The target is an ATP-cone domain-containing protein from an unclassified Clostridium, possibly one domain of a larger chain.

Target sequence: MLHVVKRDGRLTEFNSIKITNAIKKASIEIGYELKESEIFQLTQRVIENIEDINTEKISVEEIQNMVEKVLLENQFMEVGLAYSNYRKERTKIREIKSELMSAIEKIGVETDRDNGVTSYC

The site runs along a long helix, basic at one end and hydrophobic further on, and extends to a neighbouring helix and a charged loop near the N-terminus. The 64-residue minibinder lays two helices against the long one and reaches the loop with its C-terminal tail.

Starting binder: SNESKRNKRELRILKEIAASLRELKAAMKRSKKPSKKERRKFRETLRTLRENVMAVPVEDPPEV

Predicted structure:
């Protein structure tokens, strides 16, 4: 059974419907609506690429890399570029979130050290 | 698009949190010997900011 390693480290079972939904939403995002048959064929191409790796675990980033690759290779470049741009935006949001969490943690430690008190922040 | 609007909203929320954190740091710097009440307010504000950052999801919608 193939498992997906989420960004927070959780393991979930692989579910190809989620890939289908991601492709569909990327096409809708730019007003380039794919036929259901095209979405299915693109999903199957992604599944085939994942199966060729012959692994028991795959990360979310690896799946998204495969989706992007398949879209760019299969005459749906505009959809592929939209998906790539969306991924870049999500990566930026995650980076800012991480930086803020680190900054908040640092201030919490400094405040507690100055008071000589350990607290939960 | 709905996805683009979500990204813009999440970025706006994070920018507002960053601004609030900067204001908190400035207030702490001005208060060299804060009272117990002031220290409690700083901790509560920091806790709120942390909770607000955590509310922004890490996974990409739609989830794969």
């Amino acid at each position: 059974m193939l498992h997906v390693v989420k960004r927070d480290g959780r393991l979930t079972e692989f579910n190809s419907i989620k890939i289908t939904n991601a492709i569909k939403k990327a096409s809708i995002e730019i007003g380039y609506e794919l036929k259901e048959s095209e979405i299915f064929q693109l999903t199957q191409r992604v599944i085939e690429n994942i199966e060729d790796i012959n692994t028991e675990k795959i990360s979310v980033e690896e799946i998204q890399n495969m989706v992007e690759k398949v879209l760019l290779e299969n005459q749906f470049m505009e959809v592929g570029l939209a998906y790539s741009n969306y991924r870049k935006e999500r990566t930026k949001i995650r980076e800012i979130k991480s930086e803020l969490m680190s900054a908040i943690e640092k201030i919490g430690v400094e405040t507690d050290r100055d008071n000589g008190v350990t607290s939960y922040c | 698009s709905n996805e683009s609007k979500r990204n813009k909203r999440e970025l706006r929320i994070l920018k507002e949190i960053a601004a609030s954190l900067r204001e908190l740091k400035a207030a702490m710097k001005r208060s060299k010997k804060p009272s117990k009440k002031e220290r409690r307010k700083f901790r509560e504000t920091l806790r709120t900011l942390r909770e607000n950052v955590m509310a922004v999801p890490v996974e990409d919608p739609p989830e794969v």

All structures and outcomes here are computed predictions, with nothing measured in a laboratory. Edits always name binder residues, and each mutant is built on and compared with the best design so far.

Val58→Leu/Asp60→Gly is expected to help. Leu58 keeps valine's contacts with target Arg94 and Lys97, and adds packing against Arg94 and Asp8. Gly60 gives up salt bridges to target Arg7, Arg90 and Arg94 but forms a backbone hydrogen bond to Tyr86. A more flexible tail may settle better, although neither edit is isolated. Both are carried forward.

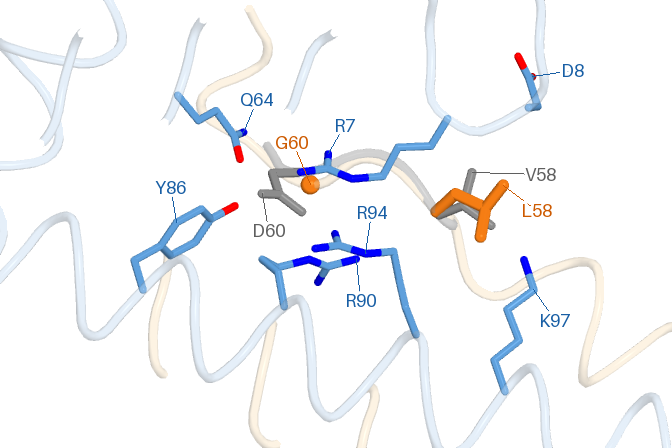
Val58→Leu/Asp60→Gly near target Arg7, Tyr86, Arg90 and Arg94, with old side chains gray, new ones orange and target residues blue. In every panel, a dashed line is a polar contact in that particular model; some don't hold up in repeat predictions, and the text doesn't count them.

Val56→Ile/Pro57→Gly is expected to hurt. Ile56 retains the backbone hydrogen bond to target Lys97, but Gly57 loses the one to Arg90, and the binder's Leu58 comes away from target Asp8 and Arg94. Proline's rigidity may help position the start of the tail.

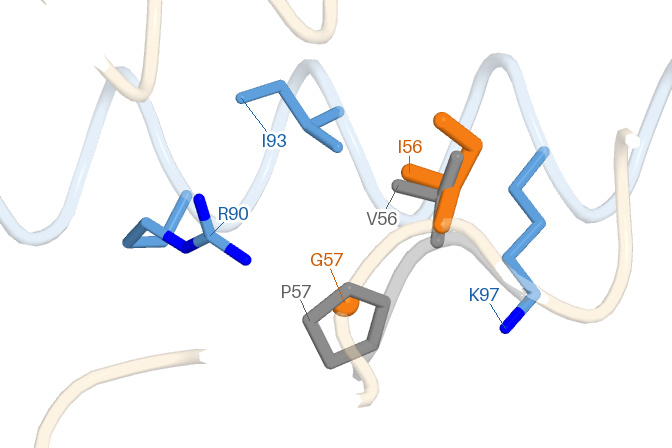
Val56→Ile/Pro57→Gly beside target Arg90, Ile93 and Lys97.

Leu11→Asp/Met28→Tyr/Val56→Tyr/Pro62→Trp is expected to hurt badly. Asp11 replaces leucine's packing on target Ile93 with a carboxylate that only grazes this hydrophobic stretch, a plausible cause. Tyr28 moves from target Ile107 to Thr111 and Asn115, and Tyr56 keeps its backbone bond. Trp62 spreads onto target Ala26, Tyr83 and Tyr86 without rescuing the combination.

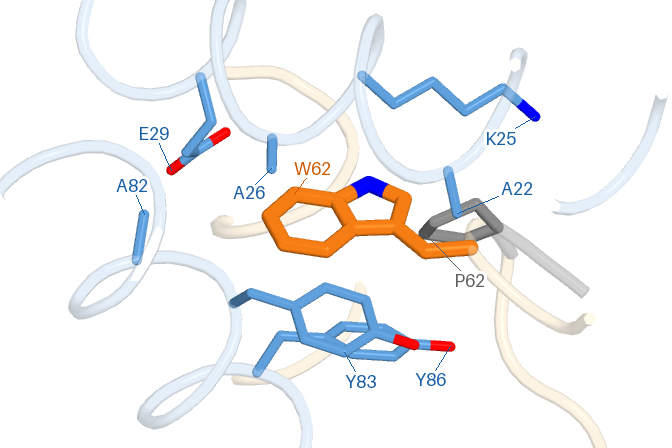
Pro62→Trp among target Ala22, Lys25, Ala26, Tyr83 and Tyr86.

With Leu14→Phe/Leu21→His/Arg50→Asn/Leu58→Ile, the predicted interface suffers greatly. Phe14 keeps leucine's partners, while His21 brings a polar ring against target Ile104 and Ile107. The short Asn50 loses arginine's packing on target Met101 and Ile104, and Ile58 no longer reaches target Asp8 or Lys97. The harm may be spread over both helices and the tail.

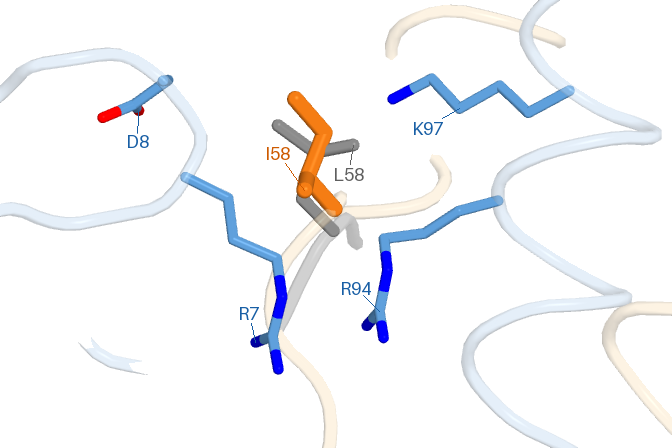
Leu58→Ile near target Arg7, Asp8, Arg94 and Lys97.

Glu3→Leu/Leu11→Met/Leu49→Phe/Glu59→Leu should hurt considerably. Leu59 cannot make glutamate's salt bridge and hydrogen bond to target Arg7, which probably loosens the tail. Leu3 adds contact with target Glu29, and Met11 slides from target Ile93 to Lys92 and Ile96. Phe49 reaches target Leu100, Met101 and Ile104, but the binder's Met28 and Leu46 both leave target Ile107.

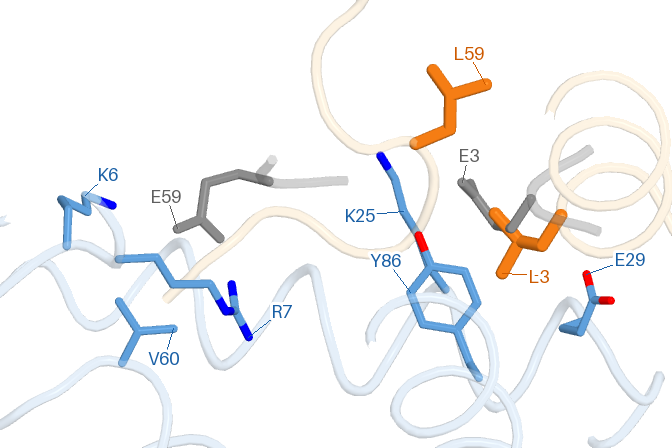
Glu3→Leu and Glu59→Leu with target Lys6, Arg7, Glu29 and Tyr86.

Leu21→Gln/Glu63→Asp is expected to do severe harm. The complex cannot be modelled reliably, so the new contacts are unknown. Leu21 had rested on target Ile104 and Ile107, where an amide would be poorly accommodated, and Glu63 had paired with target Lys6.

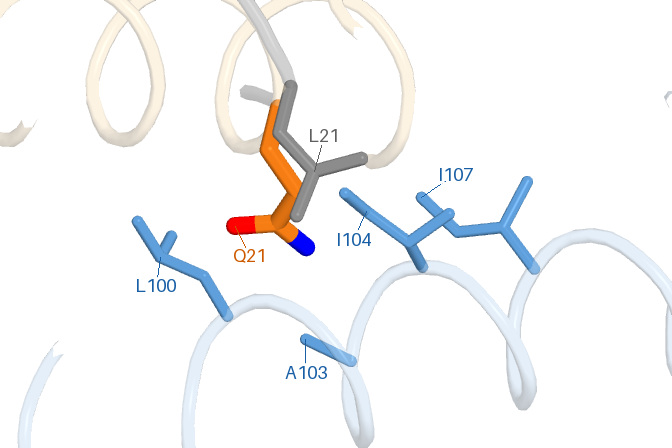
Leu21→Gln with target Leu100, Ala103, Ile104 and Ile107.

For Leu14→Ile/Lys25→Trp, the prediction is that the edits hurt. Ile14 keeps target Ile96 and Leu100 but exchanges Ile93 for Lys97, and the binder's Asn7 also leaves target Ile93. Trp25 meets only target Ile107, as lysine did. Branching close to the backbone may make isoleucine a poorer fit at position 14.

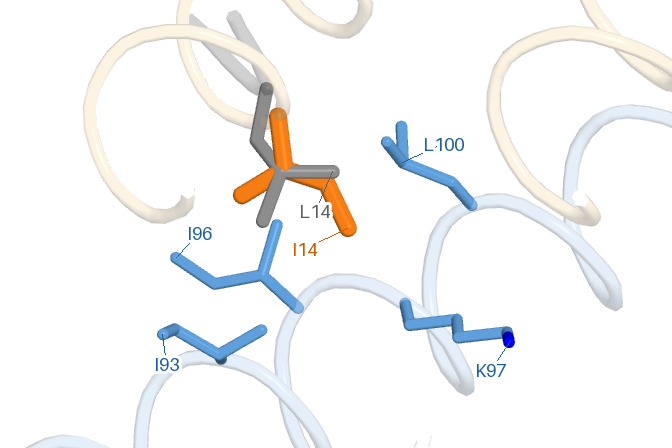
Leu14→Ile against target Ile93, Ile96, Lys97 and Leu100.

Val53→Leu/Glu59→Ile is expected to hurt a great deal. Leu53 retains valine's packing on target Lys97, Leu100 and Met101. Ile59 abandons target Arg7 for Arg90, and the binder's Val64 loses its backbone bond to target Lys6. As with Leu59, a hydrophobic side chain seems unable to hold the charged loop.

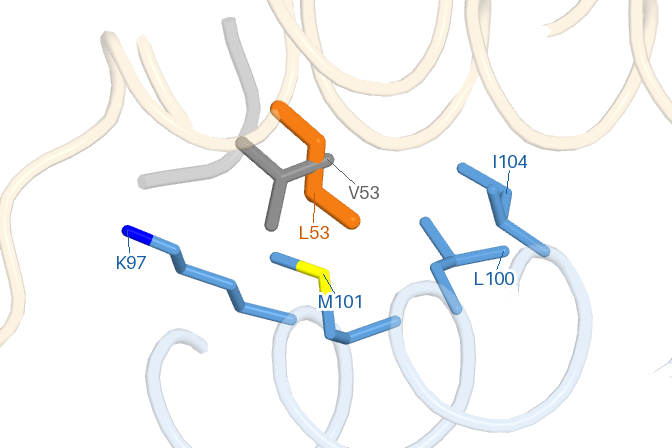
Val53→Leu beside target Lys97, Leu100, Met101 and Ile104.

A large setback is predicted for Asn7→Val/Glu10→Tyr/Lys25→Trp/Leu58→Trp. Val7 loses hydrogen bonds to target Glu89 and Arg90, and Tyr10 trades the Arg90 salt bridge for packing on Ile93. Trp25 adds target Glu110, while Trp58 swaps target Asp8 for Arg90. Extra hydrophobic surface apparently does not replace the polar pairing here.

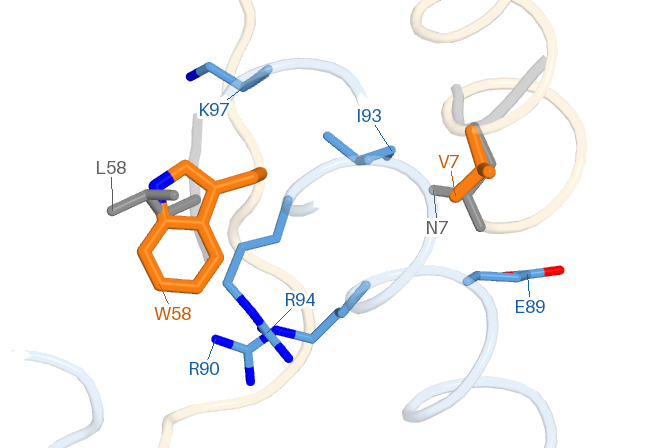
Leu58→Trp and Asn7→Val near target Glu89, Arg90, Arg94 and Lys97, with the old binder laid onto the new pose.

Glu3→Asp/Glu10→Asp/Arg43→Tyr/Pro61→Arg is likely to hurt. Asp3 and Arg61 maintain contact with target Tyr86, and Asp10 still pairs with target Arg90. Tyr43 reduces a salt bridge with target Asp112 to a hydrogen bond, and the binder's Gly60 loses its bond to target Tyr86. These modest changes do not single out a cause.

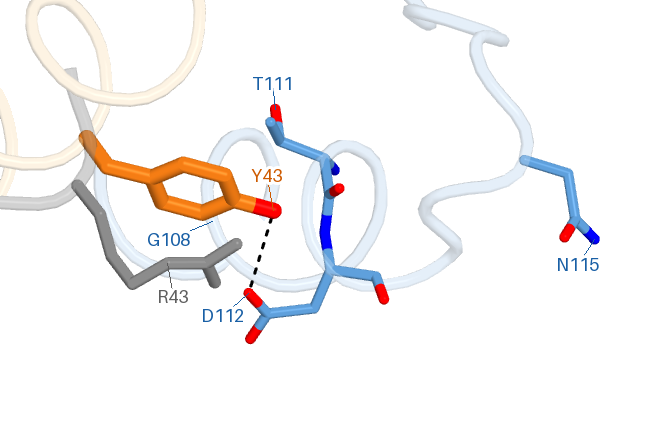
Arg43→Tyr near target Thr111, Asp112 and Asn115.

Lys8→Ala/Leu58→Asp/Pro62→Met/Glu63→Asp is expected to make little difference. Position 8 has no steady contact either way. Asp58 forms a salt bridge with target Lys97, Met62 extends to target Ala26, Tyr83 and Tyr86, and Asp63 switches from target Lys6 to Arg7. Meanwhile the binder's Glu59 loses part of its hold on target Arg7, so gains and losses may cancel. The edits are not kept.

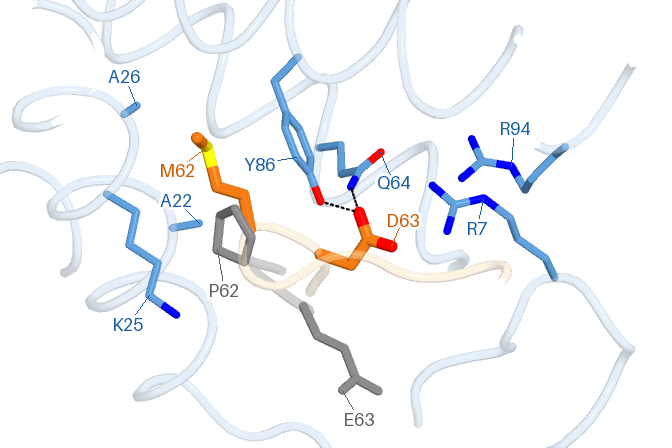
Pro62→Met and Glu63→Asp with target Arg7, Lys25, Gln64 and Tyr86.

Ser4→Lys/Arg43→Tyr/Leu58→Asp/Val64→Thr is expected to hurt. Lys4 packs on target Glu29 and Asp58 again pairs with target Lys97, but Tyr43 again forfeits the salt bridge to target Asp112. Thr64 shifts from target Val60 toward Ile19 while staying on Ile63, bringing a hydroxyl into surroundings that probably suit valine better.

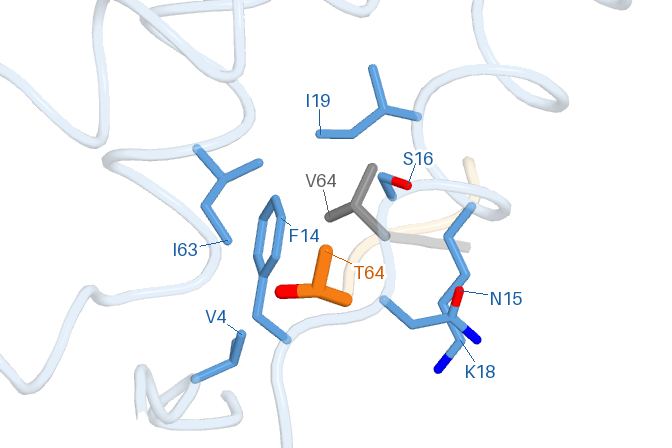
Val64→Thr near target Val4, Ile19 and Ile63.

Val56→Glu/Glu63→Gln should hurt markedly. Glu56 loses the backbone bond to target Lys97, and Gln63 loses the salt bridge to target Lys6. The binder shifts as a whole, with its Leu21 and Leu46 leaving target Ile107 and its Arg50 leaving target Ile104. The local contacts do not explain why the movement reaches so far.

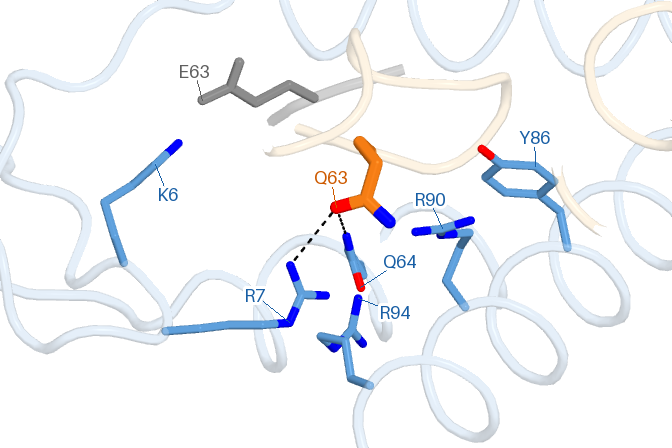
Glu63→Gln near target Lys6, Arg7 and Gln64.

Asn7→Met/Lys25→Phe/Leu46→Tyr/Gly60→Asn is predicted to hurt heavily. Met7 packs more widely but cannot reproduce asparagine's hydrogen bonds to target Glu89 and Arg90. Phe25 and Tyr46 both lose target Ile107, and Asn60 bonds to target Arg90 instead of Tyr86. Polar pairing and hydrophobic packing are disturbed together, and either could be responsible.

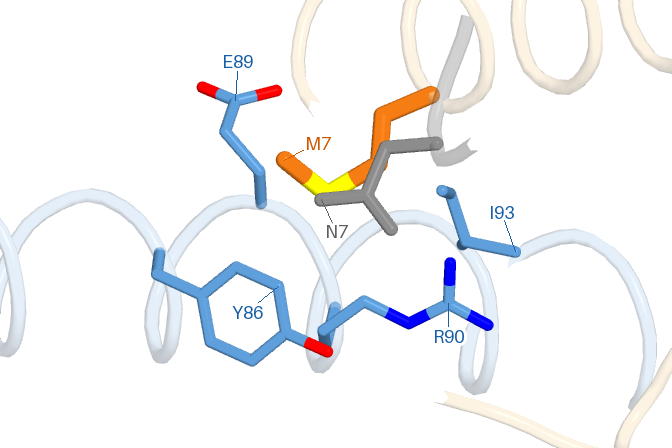
Asn7→Met beside target Tyr86, Glu89, Arg90 and Ile93.

The combination Ser1→Lys/Glu10→Leu/Leu21→Phe/Arg50→His is expected to hurt. Lys1 keeps only a backbone bond to target Glu29, and Leu10 exchanges the salt bridge with target Arg90 for packing on Ile93. Phe21 and His50 keep their old partners and add target Ala103 and Glu105, respectively. The lost charge pair may outweigh these additions, as may the binder's Leu14 leaving target Leu100.

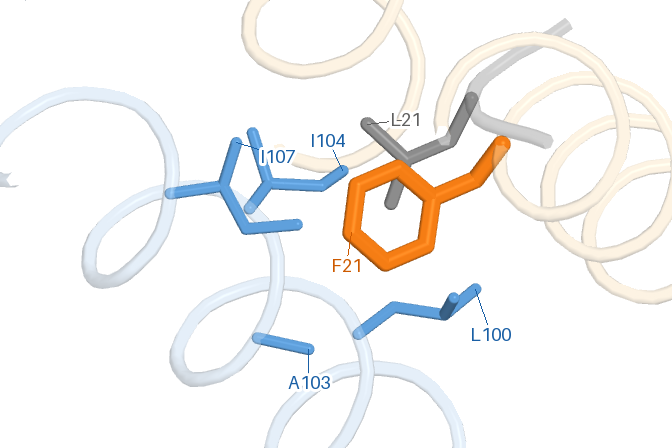
Leu21→Phe against target Leu100, Ala103, Ile104 and Ile107.

Glu10→Pro/Arg43→Gln/Arg50→Leu/Glu63→Asp is expected to hurt sharply. The binder moves, losing the salt bridges from position 10 to target Arg90 and from position 43 to target Asp112. Leu50 slips from target Ile104 toward Leu100, while Asp63 pairs with target Arg7 and Arg90. Proline, lacking a backbone amide hydrogen, probably also distorts the first helix.

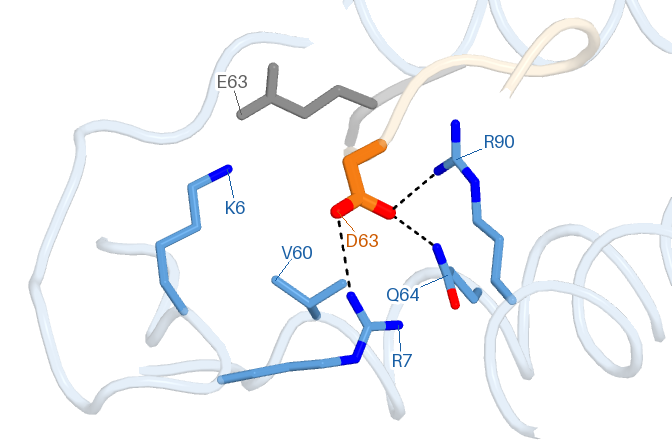
Glu63→Asp near target Lys6, Arg7, Gln64 and Arg90.

Severe harm is expected from Arg43→Ile/Arg50→Pro. No dependable binding arrangement emerges. Isoleucine cannot replace the salt bridge to target Asp112, and proline probably disrupts the second helix just where arginine lay across target Met101 and Ile104.

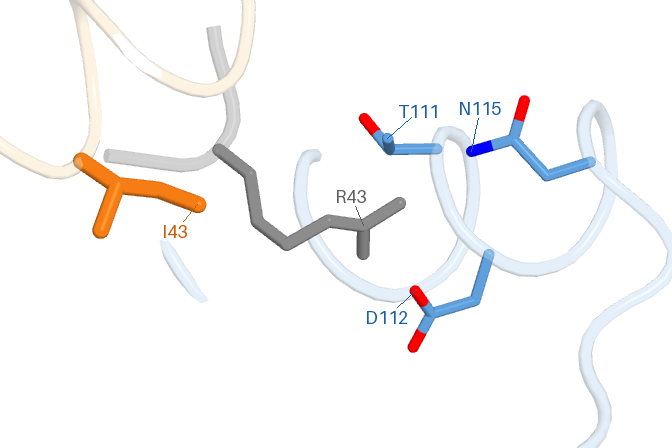
Arg43→Ile near target Thr111, Asp112 and Asn115, with the mutant laid onto the earlier design's pose.

Pro62→Phe/Glu63→Thr is expected to help. Phe62 keeps proline's contacts with target Ala22 and Lys25, adds Ala26, Tyr83 and Tyr86, and makes a backbone bond to Tyr86. Thr63 gives up the salt bridge to target Lys6 and only brushes the surface. Better filling of this pocket is a plausible reason, although tryptophan and methionine reached it in mutants that did not improve. Both edits are carried forward.

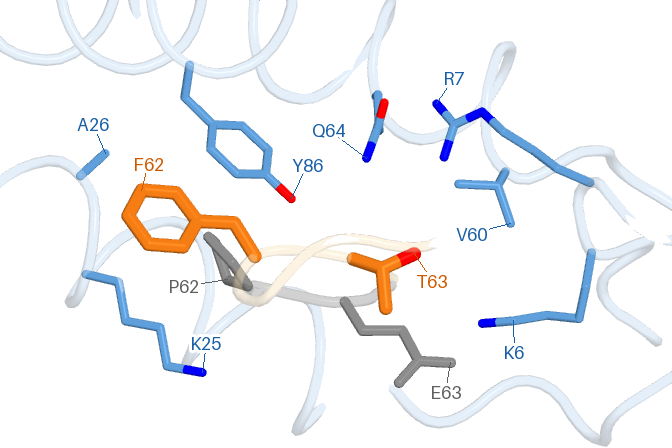
Pro62→Phe/Glu63→Thr with target Lys6, Lys25, Ala26 and Tyr86.

Asn2→Ser/Glu3→Pro/Lys36→Ser/Phe62→Met should help. Met62 preserves all of phenylalanine's contacts, so the pocket does not appear to require a ring. Pro3 stays on target Lys25 and adds Glu29, and proline is generally well tolerated at the start of a helix. Ser2 scarcely reaches the target and Ser36 has no steady contact. The contacts change too little to assign credit, and all four edits are kept.

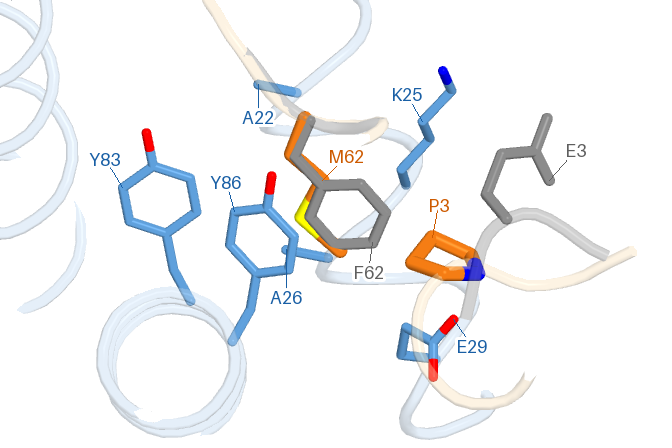
Phe62→Met and Glu3→Pro near target Lys25, Glu29, Tyr83 and Tyr86.

This mutant is the best overall, with a confidently predicted interface that is expected to be far better than the starting one. Relative to the start, it carries Asn2→Ser/Glu3→Pro/Lys36→Ser/Val58→Leu/Asp60→Gly/Pro62→Met/Glu63→Thr.

Final binder: SSPSKRNKRELRILKEIAASLRELKAAMKRSKKPSSKERRKFRETLRTLRENVMAVPLEGPMTV

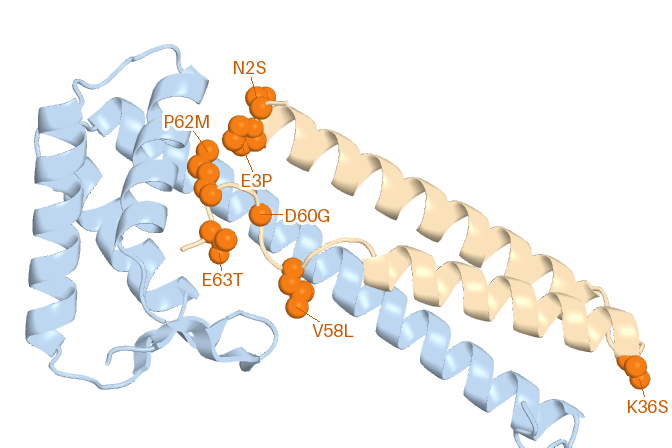
The whole final complex, with the target pale blue, the binder pale orange and side chains that differ from the start as orange spheres.

The predictions favor a binder that covers target Ile93, Ile96, Leu100, Met101, Ile104 and Ile107 with medium-sized hydrophobic side chains: Leu11, Leu14, Ile17, Leu21, Met28, Leu46, Val53 and Met54, helped by the long Arg50. At the polar end, they favor a hydrogen-bonding Asn7 and an acidic residue at position 10, facing target Glu89 and Arg90.

In the binder's tail, the preferred pattern is backbone bonding from Val56 and Pro57, Leu58 against target Arg94 and Lys97, a small Gly60, and Glu59 paired with target Arg7. Methionine or phenylalanine at position 62 fills the pocket around target Ala22, Ala26, Tyr83 and Tyr86, and Val64 rests on target Ile19, Val60 and Ile63. Salt bridges from binder positions 60 and 63 appear dispensable.

Because every mutant combines edits, the cautions are inferences. The predictions disfavor polar residues at binder positions 11 and 21, hydrophobic replacements at 7, 10 and 59, loss of arginine at 43 or 50, and proline in the body of either helix.